A two-helix minibinder against D,D-heptose 1,7-bisphosphate phosphatase

The starting design is a 64-residue minibinder that lays two helices against a mostly helical patch of D,D-heptose 1,7-bisphosphate phosphatase from Alphaproteobacteria. All structures and changes in binding described here are computed, and none has been checked by experiment.

Target sequence: MPLFLLDRDGVVVVNRKDNIKTPAGLQLIPGAAEAIARLNGAGFDVAVCTNQPEVARGAMSADELDVVHEALTAMLAAKGARIGRILCCTCYRKSPRMKPAAGMLREALANYGARAADTPFVGDQLADLKAAFHAGCPRVLVRTGLGRKALEQGLPQYLEPVAVHDDLAAAVDAHLGNPGGRGDIPSAP

Starting binder: MMRIREYLEMDRKLAGLAERYRRKAEANPGTEAERISREALAIVREGLRKSQEFREAERERRAR

Backbone model:
């Protein structure tokens, strides 16, 4: 099945300065669940790749993170959306799994039997784009979360092309509306 | 929209989570663990209810 890879914070759920430590901290970004449901209806698997260094820092336990992700899965199901694997890097520093490294993306590609070149990764930060680049995935940046800030700071030229959209819903609309011509409508702030 | 089989798999997962959170809440009365478990339980039960509704709607569509 075709695969879509998503960052969690700033793409699916609203970023929190104090991090999301319990289910109460989860707030879906408007349109995100509907976009995932549209991908599911189009035959896509959807997986999440997220850095969660707060676990290594002792700010939350691995079990607490599991509760948050189980609640997220249920919140999405309540809107008719299904996600598969949620791959987490809980390491403190420098890990082959931690974005901007590509380890989580490569693991997801292998688990789903998906080709990197056919599998977009949607993120809101420079580290997401670098992880996608190193994995060989098309790079998609959303303006939600920290995406506007990433654009203002400038994107390294070697990451081009980068598809830029206002939010996950817009990114999914573009992909499903024009899957073969996606690179001919680059978005720039 | 998910296929019927995918809804059934989601239903089983959510039902298992609901039972786990229910038991955890009952085992920890008056604690922060109870509060968080009941919070998760409410979310999981709503997800299960909606997933079952989606499945039933799809079943009716196919029976036409």
């Amino acid at each position: 099945m075709p695969l879509f890879l998503l960052d969690r914070d700033g793409v699916v759920v609203v970023n929190r300065k104090d991090n999301i430590k319990t289910p109460a901290g989860l707030q879906l970004i408007p349109g995100a669940a509907e976009a995932i449901a549209r991908l599911n209806g189009a035959g896509f698997d959807v997986a999440v790749c997220t850095n969660q260094p707060e676990v290594a820092r002792g700010a939350m336990s691995a079990d607490e993170l599991d509760v948050v992700h189980e609640a997220l899965t249920a919140m999405l199901a309540a809107k008719g959306a299904r996600i598969g694997r949620i791959l987490c890097c809980t390491c403190y520093r420098k890990s082959p799994r931690m974005k901007p490294a590509a380890g989580m993306l490569r693991e997801a590609l292998a688990n789903y039997g998906a080709r990197a070149a056919d599998t977009p990764f949607v993120g809101d930060q420079l580290a997401d784009l670098k992880a996608a680049f190193h994995a060989g995935c098309p790079r998609v940046l959303v303006r939600t979360g920290l995406g506007r800030k990433a654009l203002e700071q400038g994107l390294p030229q070697y990451l081009e092309p980068v598809a830029v959209h206002d939010d996950l819903a817009a990114a999914v609309d573009a992909h499903l509306g024009n899957p073969g011509g996606r690179g001919d409508i680059p978005s720039a702030p | 929209m998910m296929r019927i089989r995918e809804y059934l798999e989601m239903d089983r997962k959510l039902a298992g989570l609901a039972e786990r959170y229910r038991r955890k809440a009952e085992a920890n009365p008056g604690t922060e663990a109870e509060r968080i478990s009941r919070e998760a339980l409410a979310i999981v039960r709503e997800g299960l209810r909606k997933s079952q509704e989606f499945r039933e709607a799809e079943r009716e569509r196919r029976a036409r």

The target offers an alanine-rich helix, with charged E70 on one side of the patch and R82 in the loop beyond. From binder helix 1, M10, L14 and L17 lie against target T73/A77, A74 and E70, respectively. Binder R20 forms a salt bridge with E70, while Y21 hydrogen-bonds to it and covers target V67. Near the binder's N-terminus, M2 and E6 meet target R82, E6 through a salt bridge.

From binder helix 2, I36 and E39 rest on target T22 to A24, with E39 hydrogen-bonded to the A24 backbone. Binder I43 and V44 sit over the target's A71/A74/M75 surface, and K50 and F54 cover its A78 to G80 stretch. All mutations below are in the binder.

Trial 1. A40R is predicted to weaken binding greatly. The alanine, on helix 2, only grazes target P23 and V67, and with arginine there is no reliable pose. A long, charged side chain probably cannot be accommodated between these nonpolar neighbours.

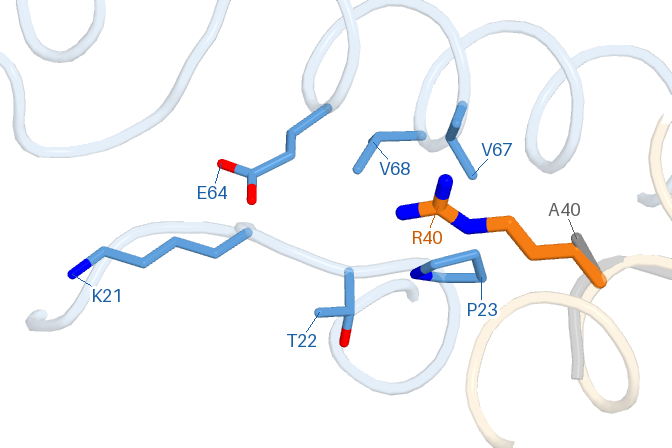
A40R overlaid on the earlier pose near target P23 and V67, with the old side chain in gray, the new one in orange and target residues in blue. In every panel, a dashed line is a polar contact in that particular model; the discussion ignores those that don't recur across predictions.

Trial 2. With I43V, the modelled interface deteriorates. Isoleucine reaches target A71, A74 and M75, whereas valine, one carbon smaller, misses A74. The likely cost is less complete filling of this hydrophobic surface.

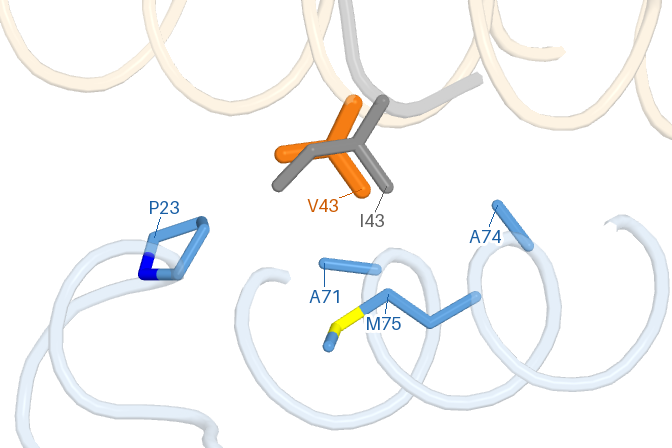
I43V beside target P23, A71, A74 and M75.

Trial 3. R20K gives stronger predicted binding and enters the working design. Both side chains reach from helix 1 to form a salt bridge with target E70, so the contacts do not explain the gain. Lysine's more compact charged group may simply fit better there.

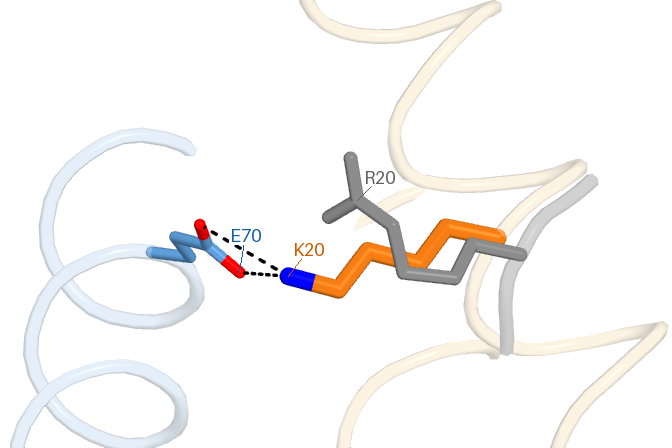
R20K with target E70.

Trial 4. E39R is predicted to diminish binding sharply. Glutamate lies against target A24 and hydrogen-bonds to its backbone, while the arginine variant cannot be placed with confidence. Arginine is longer, reverses the charge and cannot accept a hydrogen bond through its side chain, any of which could matter here.

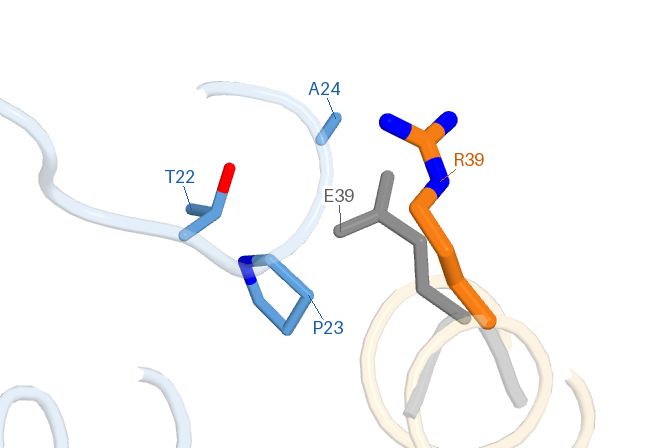
E39R overlaid on the earlier pose, next to target T22, P23 and A24.

Trial 5. K13R leaves predicted binding about the same. The lysine on helix 1 only brushes target T73. Arginine finds a hydrogen bond to the backbone of target I83, and binder E39 picks up target P23. An exposed hydrogen bond competes with water, which may be why it brings no clear benefit, and K13 stays.

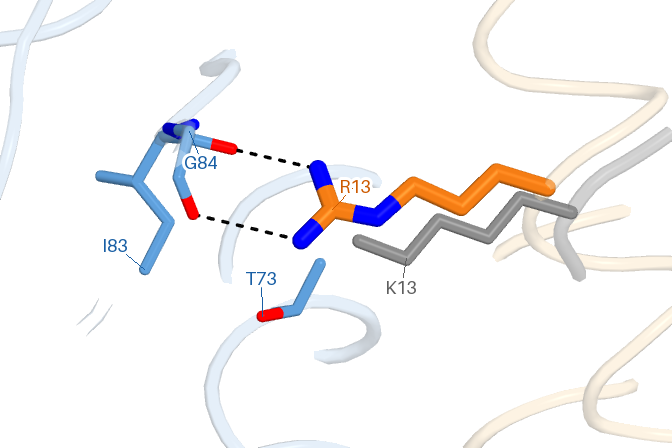
K13R near target T73, I83 and G84.

Trial 6. After I43F, predicted binding is far weaker. In the working design, isoleucine nestles among target P23, A71, A74 and M75; phenylalanine yields no dependable pose. A rigid aromatic ring is probably too bulky for this space.

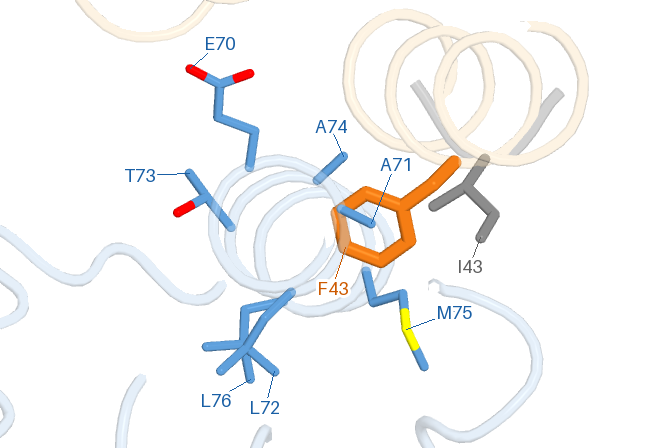
I43F overlaid on the earlier pose, against target residues E70 to L76.

Trial 7. With E39Q+A40W, the modelled interface deteriorates badly. Glutamine loses the glutamate's contacts with target A24, including the backbone hydrogen bond. Tryptophan, in place of the lightly touching alanine, presses against target P23, A71 and M75, and the binder shifts. Binder R3, E6 and E46 now meet target D45, Y112 and A78, respectively, but binder M10 leaves target A77 and binder Y21 loses both V67 and E70. The large ring may be levering helix 1 out of position, although the two mutations cannot be separated.

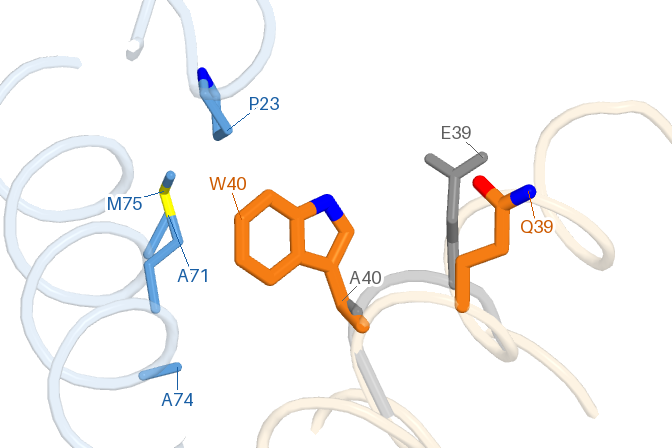
E39Q+A40W, with the old binder overlaid on the new pose, near target P23, A71, A74 and M75.

Trial 8. M10D+I36Y is predicted to weaken binding severely. Beforehand, M10 lies across target T73, A77 and R82, and I36 rests on target T22; afterwards there is no trustworthy pose. Aspartate puts a short, charged group on a largely nonpolar spot, and tyrosine adds bulk on the other helix. Either or both could be responsible.

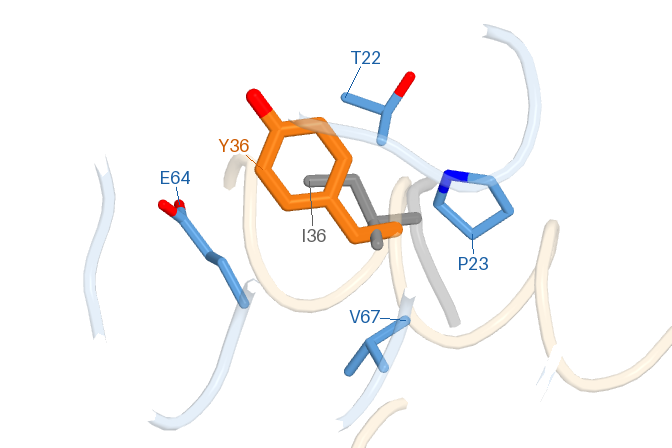
I36Y with target T22, P23, E64 and V67.

Trial 9. M10L+K24R is predicted to boost binding, and both mutations join the working design. Leucine keeps the methionine's contacts with target A77 and R82 but gives up T73. Farther along helix 1, K24 had no stable partner, and arginine now forms a salt bridge with target D63. That bridge is an attractive explanation, but leucine's good helix propensity and lower flexibility could also contribute, and neither mutation is tested alone.

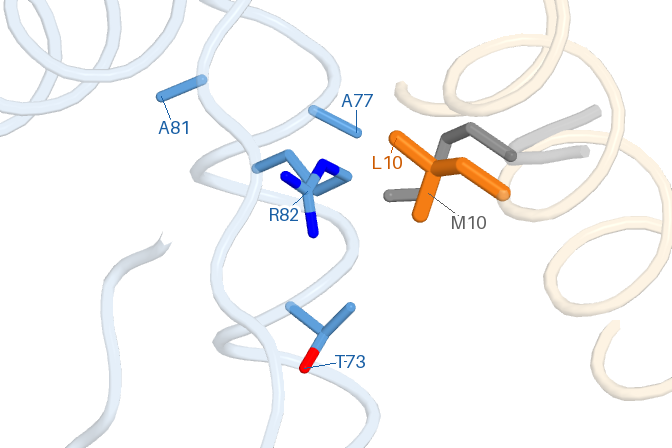
M10L beside target T73, A77, A81 and R82.

Trial 10. E39N makes little difference to predicted binding. In the current model, glutamate rests on target A24 without the earlier hydrogen bond, and the shorter asparagine only skims P23 and A24. A negative charge therefore seems dispensable, and arginine's problem in trial 4 was more likely its size or positive charge. E39 is retained.

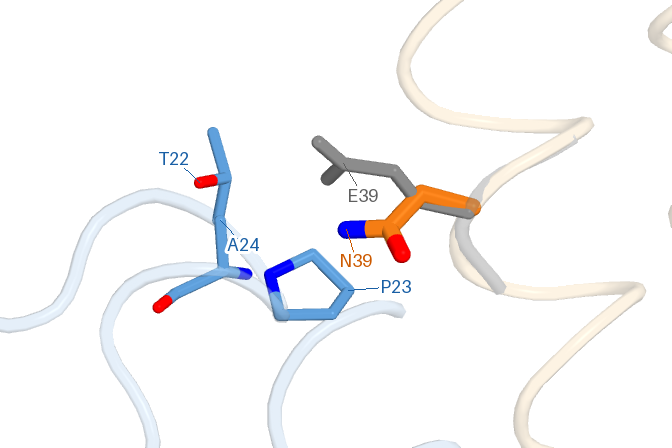
E39N alongside target T22, P23 and A24.

Trial 11. Y21K makes predicted binding much weaker. Tyrosine both covers target V67 and hydrogen-bonds to E70, and the lysine variant has no well-defined pose. Lysine could in principle pair with E70, but it lacks the ring's broad nonpolar face, which suggests that charge complementarity cannot replace this packing.

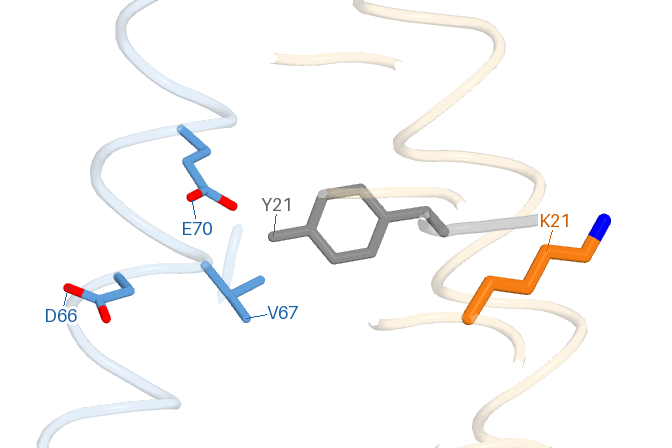
Y21K overlaid on the earlier pose, near target D66, V67 and E70.

Trial 12. With D11E, the modelled interface improves, and the mutation is carried forward. Neither residue makes a lasting contact with the target, and binder E6 actually loses its packing against target R82, so the contacts offer no explanation. Glutamate favours helices more than aspartate does and may steady helix 1.

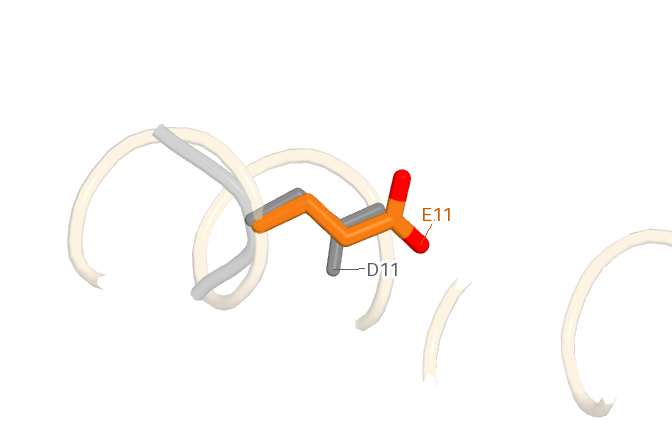
D11E, with no target residue close enough to be drawn.

Trial 13. L17G is predicted to diminish binding. Leucine lies against target E70, and glycine has no side chain to do so. Glycine also tends to destabilize helices, so lost packing and a looser helix 1 may both contribute.

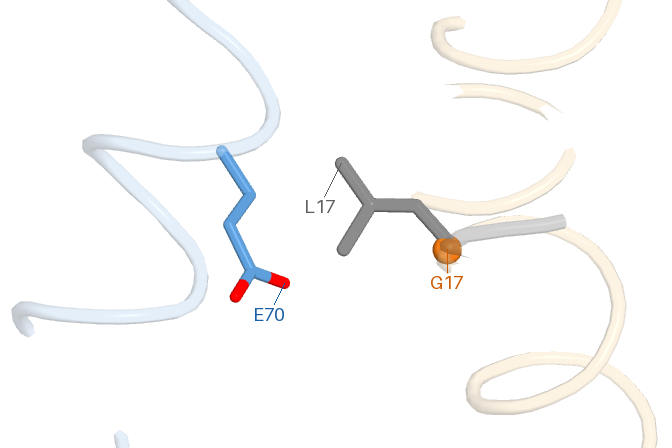
L17G with target E70.

Trial 14. I43M leaves the modelled interface about as good as before. Methionine trades isoleucine's contacts with target A71, A74 and M75 for one with P23, and binder F54 loses target A78. Its flexible, nonpolar chain apparently finds an equivalent fit, and I43 stays.

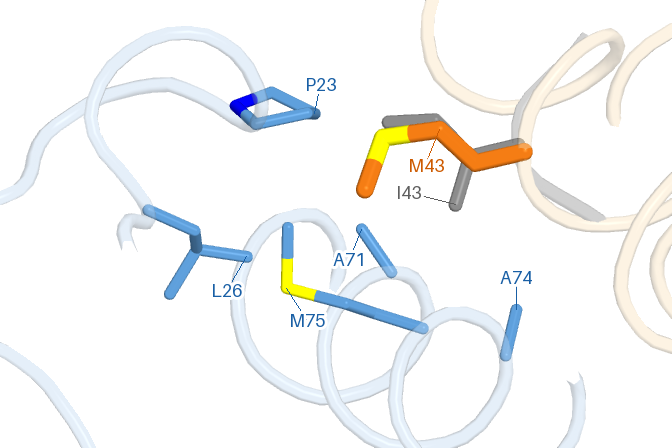
I43M among target P23, L26, A71, A74 and M75.

Trial 15. I43L also has little effect on predicted binding and is not adopted. Of isoleucine's three target partners, leucine keeps only M75, and binder F54 again loses target A78. Since leucine and methionine both give up A74 without a clear penalty, that contact alone cannot explain the valine result. Side-chain volume seems a better guide than any single contact.

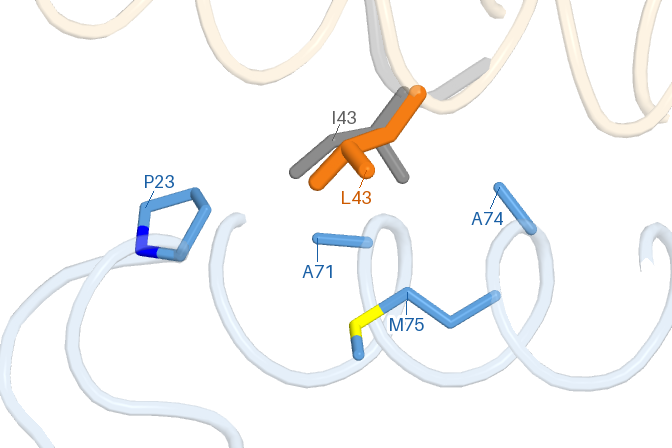
I43L beside target P23, A71, A74 and M75.

The best design is the one reached in trial 12, carrying M10L+D11E+R20K+K24R. Its predicted binding is far stronger than that of the starting design, and its interface is modelled with confidence.

Final binder: MMRIREYLELERKLAGLAEKYRRRAEANPGTEAERISREALAIVREGLRKSQEFREAERERRAR

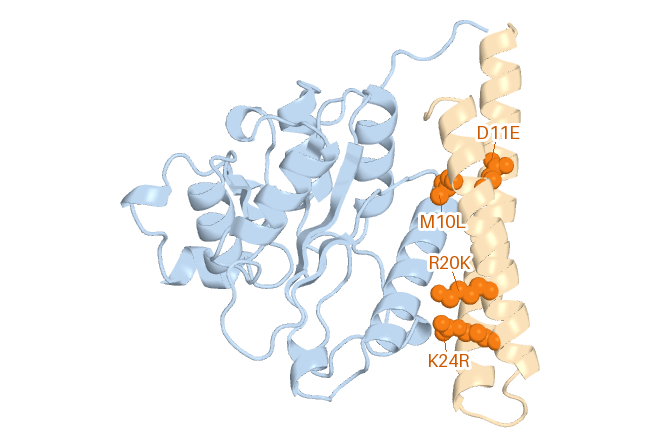
The final complex, with the target in pale blue, the binder in pale orange and the side chains that differ from the start as orange spheres.

For this target, the predictions favor medium-sized nonpolar side chains over the alanine-rich helix, with polar partners around them. Binder position 43 takes isoleucine, leucine or methionine, while valine appears too small and phenylalanine too large. Leucine suits position 10, against target A77, and position 17, against E70. Binder L14 and V44 on target A74, I36 on T22, and K50 and F54 around A78 complete the packing, though none was varied alone.

Target E70 is best served here by lysine at binder position 20 and tyrosine at 21, whose ring also covers V67. Salt bridges from binder R24 to target D63 and from binder E6 to target R82 flank the patch. Position 39 accepts glutamate or asparagine, position 40 fares best as alanine, and glutamate is preferred to aspartate at the noncontacting position 11.

The predictions argue against arginine at 39 or 40, glycine at 17 and lysine at 21, as well as the pairs E39Q+A40W and M10D+I36Y. Extra bulk on helix 2 near target P23 is the recurring hazard, and a new contact does not by itself mean stronger predicted binding.